Designing a minibinder for Pseudomonas aeruginosa UPF0312 protein PA0423

Target sequence: ADYKIDKEGQHAFIEFRIKHLGYSWLYGRFNDFDGSFTFDEKNPSADKVKVTINTNSVDTNHAERDKHLRSGDFLNVSKNPTATFESTEVKANGDSADITGNLTLNGVTKPVTIKAKLIGQGDDPWGGYRAGFEGSATLKLKDFGIKMDLGPASQEVELLLSVEGIRQ

Starting binder: MKYRALLERKDKSPSGFDEARAEIYETEDGDFFYVQLRNPNGDGDLLYYKSLEGFVEEFSKIYNVEIEEL

Backbone model:
Amino acid sequence: ADYKIDKEGQHAFIEFRIKHLGYSWLYGRFNDFDGSFTFDEKNPSADKVKVTINTNSVDTNHAERDKHLRSGDFLNVSKNPTATFESTEVKANGDSADITGNLTLNGVTKPVTIKAKLIGQGDDPWGGYRAGFEGSATLKLKDFGIKMDLGPASQEVELLLSVEGIRQ
Amino acid sequence: MKYRALLERKDKSPSGFDEARAEIYETEDGDFFYVQLRNPNGDGDLLYYKSLEGFVEEFSKIYNVEIEEL
Repeated sequence: ADYKIDKEGQHAFIEFRIKHLGYSWLYGRFNDFDGSFTFDEKNPSADKVKVTINTNSVDTNHAERDKHLRSGDFLNVSKNPTATFESTEVKANGDSADITGNLTLNGVTKPVTIKAKLIGQGDDPWGGYRAGFEGSATLKLKDFGIKMDLGPASQEVELLLSVEGIRQ
Repeated sequence: MKYRALLERKDKSPSGFDEARAEIYETEDGDFFYVQLRNPNGDGDLLYYKSLEGFVEEFSKIYNVEIEEL
């Protein structure tokens, strides 16, 4: 079945984290994104996902850092206002899946595999049906043309994903 | 890059890093500066200041600060 990510209810999160000096995790998120997915337990090879992120919505709880992240040193939002993920292959095994797809970020497209897990699904109290997933991936900043060198402990960013879809 | 800074600790660092360097940039609309701070082993930090004077004031508490305008 086809699902729309529940943006209206705010039951969808795209978060990331990167080490600061190797001592702690700096967390951030993108507040404005939309997407859809196909989830079919009877035919998981037909599963797919497509997400579009407005990268100007980056939020690390620090206004100056967020402005710097939107600049050409990082996300270059003026030239690349969106990041997109479009799946190419879903390999399901029980409640888990490896979702491989093309991530376009900062104008650079690279294959990325998201490790996803079904958290739960079922009827909601409003007559609809919902399916919720968590996911994670690790990206190398240099793979996406981000040349700002944050130090040896800070070359990778971890994505932390949580989405709930409403069956259409 | 608008400025370059060499930072030398006034006292010996317990970690052994007595020297750091900074690359200092003014934002396009001039509302703040960002500073890429780096020690000799390549560890870095990004810091944000409203003014160059604010950066110098803060770091002069611990370092001798030498600034070059580029």

All structures and binding changes described here are computed predictions, not experimental observations.

1. Imagine a binder that differs from the parent (the best design so far, here the starting one) only by Q36K+D45M. How would its affinity compare? Prediction: roughly unchanged. The mutations add a positive charge to the binder's strand 3 and replace an acid on strand 4 with a hydrophobic side chain. Neither design takes up a reliable position on the target, so there are no contacts to compare. The starting design remains the parent.

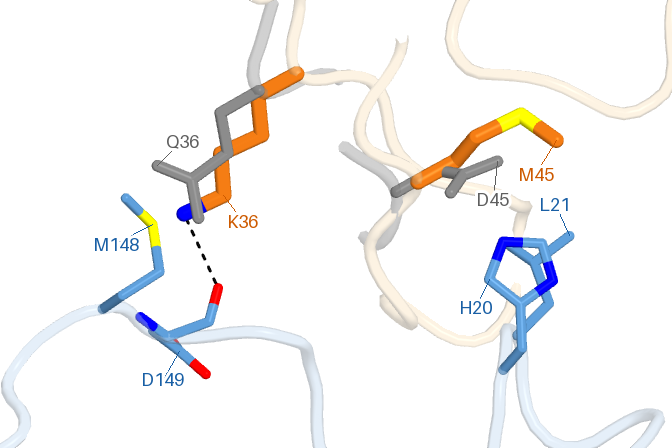
Binder mutations Q36K+D45M with target H20, L21, M148 and D149; in close-ups, old side chains are gray, new ones orange and target residues blue. These views use one predicted model apiece and draw its polar contacts as dashes; a bond that most other predictions lack is treated as absent in the text.

2. Would the L46H variant outcompete the parent for the target? Prediction: no, it would plausibly lose. A hydrophobic leucine on strand 4 becomes a more polar histidine. The position may prefer a nonpolar side chain, but with neither design convincingly docked, contacts cannot confirm this. The mutation is dropped.

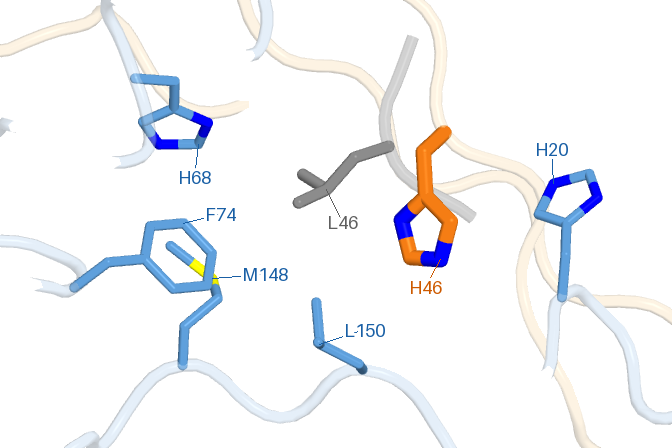
Binder mutation L46H with target H20, H68, F74, M148 and L150.

3. Is Y34W+Q36H+D43E deleterious to binding? Prediction: no, it is advantageous, and the binder now settles into a defined position. On strand 3, the broad ring of W34 rests against target H68, D73 and M148, while binder H36 hydrogen-bonds to the backbone of target D149. On strand 4, the longer E43 lies against target L21, P152 and A153 and hydrogen-bonds to the A153 backbone. Added aromatic surface and better reach may both help, though no single mutation can take the credit. This variant becomes the parent.

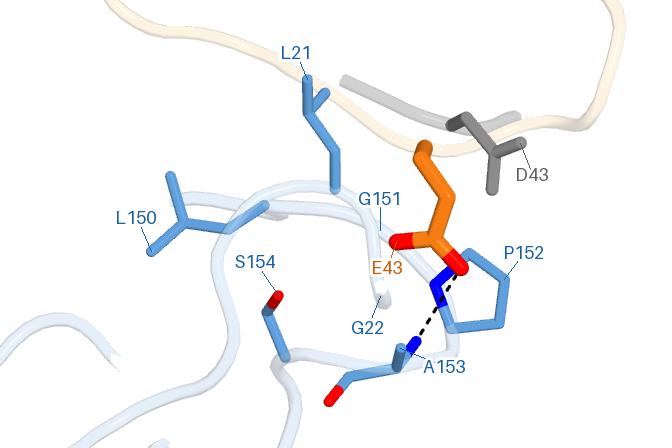
Binder mutation D43E with target L21, G22 and L150 through S154.

4. Suppose the parent acquires W34S+G42I+E43Q. How would its affinity compare? Prediction: lower, with no dependable binding position. Serine is probably too small to replace the contacts of binder W34 with target H68, D73 and M148. Isoleucine adds bulk where binder G42 grazes target G151 and P152, and glutamine removes the charge of binder E43 beside target L21, P152 and A153. Any of these could be responsible, and none is kept.

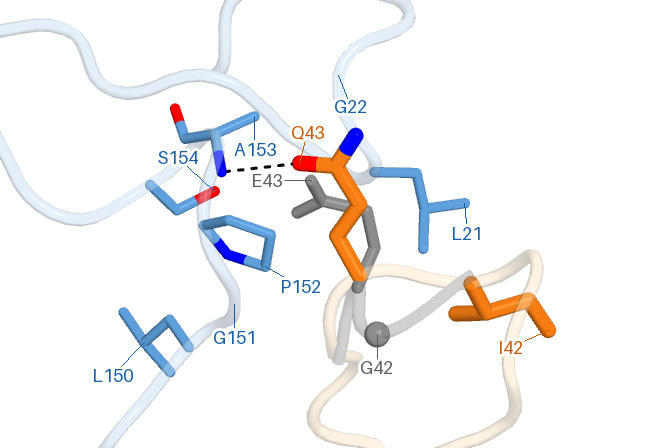
Binder mutations G42I+E43Q with target L21, G22 and L150 through S154.

5. Would the N39L variant outcompete the parent? Prediction: yes, plausibly by a wide margin. The contacts do not explain so large a gain, since this strand 3 residue only brushes target L21 as either asparagine or leucine. Leucine may suit that nonpolar neighbor better, or it may stabilize the binder's strand. N39L is carried forward.

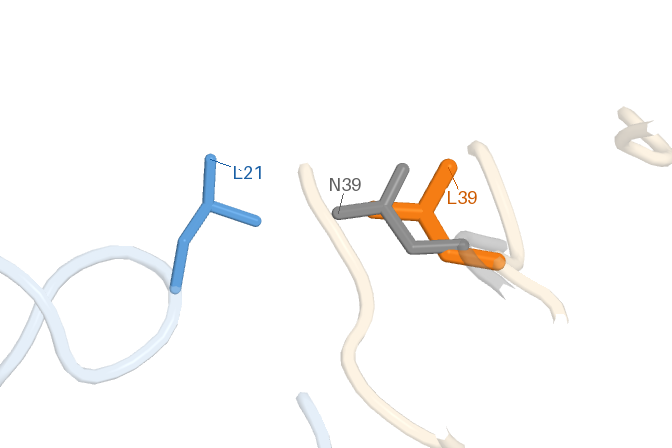
Binder mutation N39L with target L21.

6. Does E43W+D45Y+Y48T harm binding? Prediction: yes, severely, and the binder can no longer be placed with confidence. All three sites lie on strand 4. In the parent, E43 hydrogen-bonds to the backbone of target A153, and binder D45 hydrogen-bonds to target H20 while touching L21. Binder Y48 lies across target H62, E64, R65 and H68, with a hydrogen bond to H68. Bulky rings may not fit where the acids sit, and threonine probably cannot span the tyrosine's patch, but the effects cannot be separated. The parent stays.

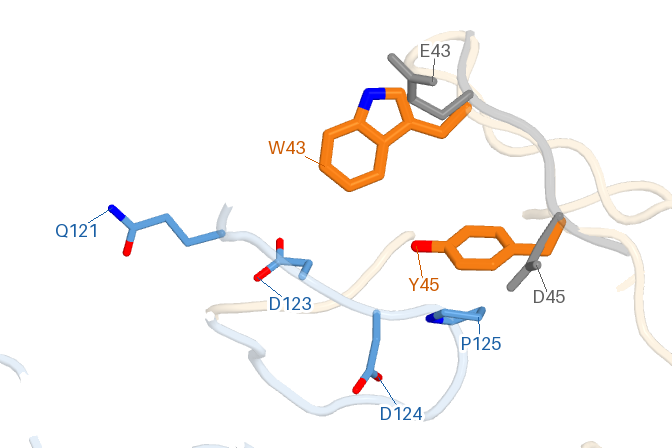
Binder mutations E43W+D45Y, with the parent overlaid on the variant's pose, beside target Q121, D123, D124 and P125.

7. Imagine a version that differs from the parent only by R38N. How would its affinity compare? Prediction: about the same. Neither arginine nor asparagine at this strand 3 site keeps a lasting contact with the target. Elsewhere, binder K50 gains a salt bridge to target E64, while binder E43 loses its hydrogen bond to target A153, and these shifts may offset each other. R38N is not adopted.

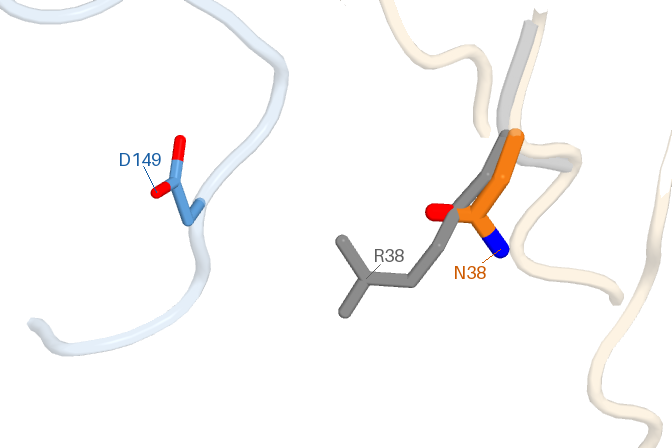
Binder mutation R38N with target D149.

8. Would the G44A variant beat the parent in competition for the target? Prediction: plausibly yes, though only slightly. On strand 4, the glycine's backbone hydrogen bond to the backbone of target L150 gives way to alanine packing against that leucine, and a methyl group seems a reasonable match for such a nonpolar partner. Binder H36 also gains packing against target M148 and D149, and binder R38 forms a salt bridge with D149, although binder E43 loses its hydrogen bond to target A153. G44A joins the parent.

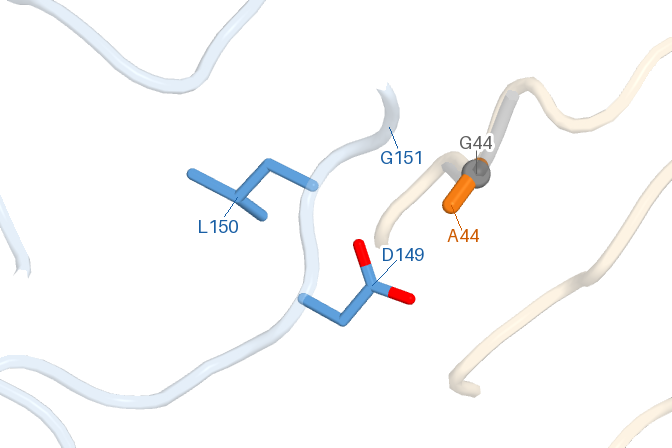
Binder mutation G44A with target D149, L150 and G151.

9. Is L46I deleterious to binding? Prediction: no, it is neutral. On strand 4, L46 nestles against a hydrophobic patch formed by target F74, M148 and L150. Isoleucine keeps those partners and also reaches target H68, without clear benefit. The patch appears to accept either nonpolar shape, which fits the poorer showing of histidine in round 2. The parent keeps L46.

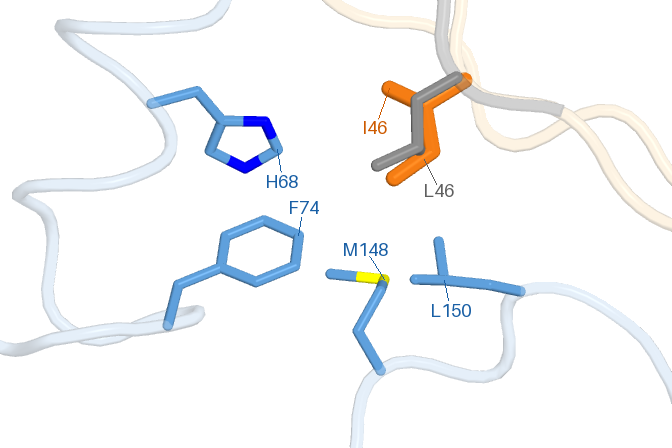
Binder mutation L46I with target H68, F74, M148 and L150.

10. Picture the parent with F17W+H36N. How would its affinity compare? Prediction: much lower. Binder loop residue 17 only skims target Y23 with either ring. Binder H36 packs against target M148 and D149 and hydrogen-bonds to the D149 backbone, whereas the smaller N36 hardly reaches them. Binder D45 also loses its packing with target L21, as does binder L46 with target M148. The contacts point to H36N as the likelier cause, but F17W cannot be cleared. Both are discarded.

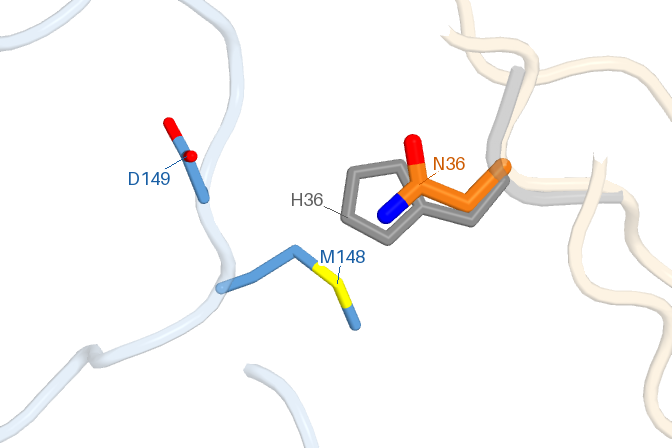
Binder mutation H36N with target M148 and D149.

11. Would the Y3Q+L46I+N64E variant outcompete the parent? Prediction: plausibly not, as they look evenly matched. Binder positions 3 and 64, on strands 1 and 5, have no persistent target contact before or after. Binder I46 again covers target F74, M148 and L150 and adds H68. Packing is lost between binder D31 and target K67 and between binder H36 and target M148, at no apparent net cost. The parent is unchanged.

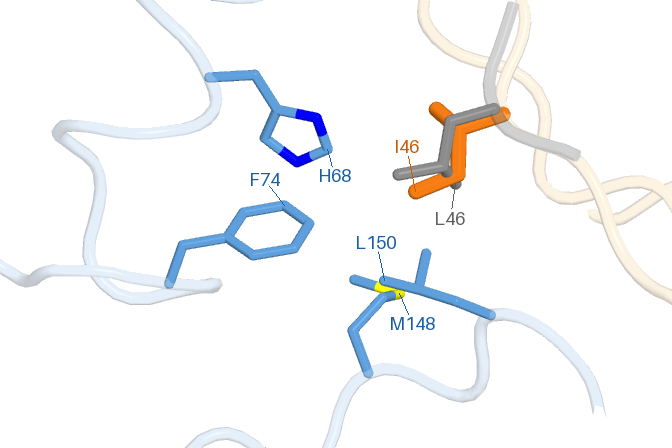
Binder mutation L46I beside target H68, F74, M148 and L150.

12. Is D45N+Y48Q+K50Y deleterious to binding? Prediction: yes, strongly, leaving no trustworthy docked arrangement. D45N removes the charge from the binder's hydrogen-bond partner for target H20. Y48Q takes away the ring that covers target H62, E64, R65 and H68, and K50Y removes the loop charge that pairs with target E64. Losing binder Y48 accompanies a large drop here and in round 6, which suggests it matters, but both rounds also change D45 and another residue. The parent is retained.

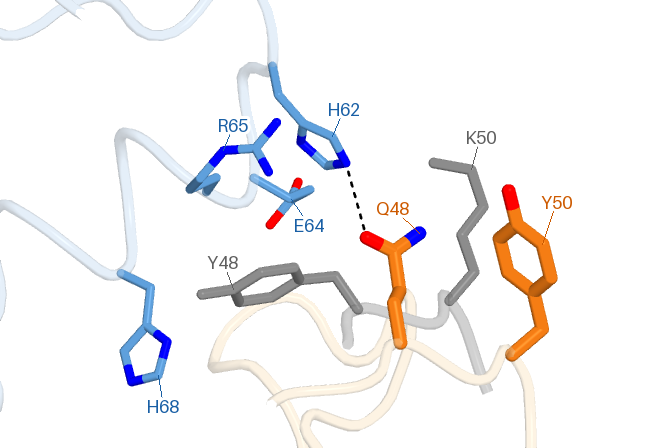
Binder mutations Y48Q+K50Y with target H62, E64, R65 and H68.

13. Consider a version that differs only by L46I+G54A+E69R. How would its affinity compare with the parent's? Prediction: comparable. Binder position 54, in the helix, and position 69, on strand 5, form no stable target contacts in either version. Binder I46 once more keeps the leucine's hydrophobic partners and adds target H68, while binder D31 loses its packing against target K67. The interface seems largely preserved, and the mutations are not carried forward.

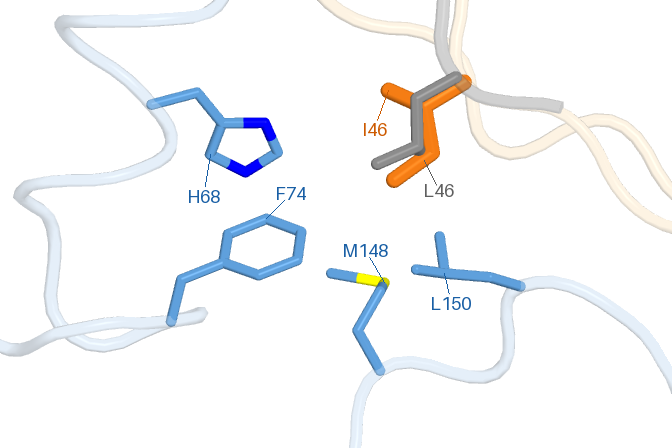
Binder mutation L46I among target H68, F74, M148 and L150.

14. Would the P14G+R38K variant outcompete the parent? Prediction: plausibly yes, by a small margin. Binder loop position 14 has no consistent target contact as proline or glycine. On strand 3, R38 forms a salt bridge with target D149 that K38 does not maintain. The contacts therefore do not explain the gain, which cannot be assigned to either mutation, though the salt bridge appears dispensable. Both mutations are kept.

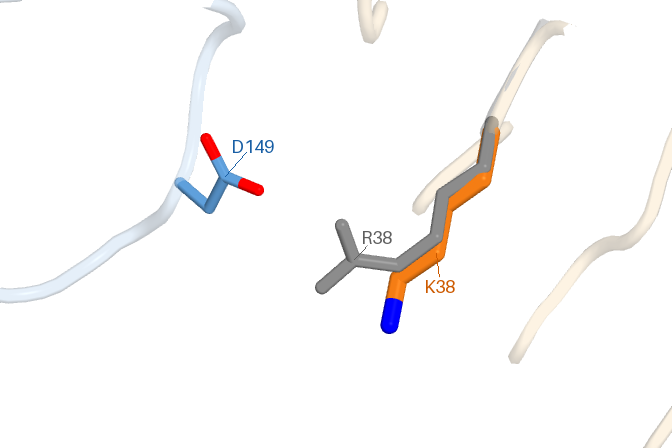
Binder mutation R38K with target D149.

The best design overall comes from round 14 and carries P14G+Y34W+Q36H+R38K+N39L+D43E+G44A. It is predicted to bind far better than the starting design, and its interface is modelled with moderate confidence.

Final binder: MKYRALLERKDKSGSGFDEARAEIYETEDGDFFWVHLKLPNGEADLLYYKSLEGFVEEFSKIYNVEIEEL

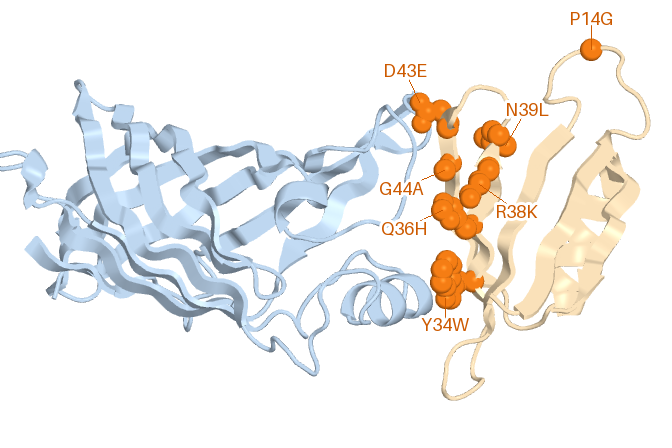
The whole final complex, with the target pale blue, the binder pale orange and side chains that differ from the start as orange spheres.

The predictions favor a binder whose strands 3 and 4 cover the target's hydrophobic patch at F74, M148 and L150. On the binder, this suggests leucine or isoleucine at 46, a small alanine at 44 and a large aromatic at 34, where tryptophan spans target H68 and M148. Histidine at binder position 36 adds packing and a hydrogen bond to the backbone of target D149. Leucine is strongly favored over asparagine at binder position 39, despite scant contact.

Around this center, the favored design sets binder E43 against target L21 and P152, binder D45 within hydrogen-bonding reach of target H20, and binder Y48 across target H62, E64, R65 and H68. The binder's loops supply complementary charges: D29 and D31 for target K67, and K50 for target E64, with binder F32 resting against both target residues.

The predictions argue against histidine at binder position 46. With less certainty, because the mutations come in groups, they also argue against shrinking the binder's W34, H36 or Y48, adding bulk at 42, or removing the charges at 43, 45 and 50.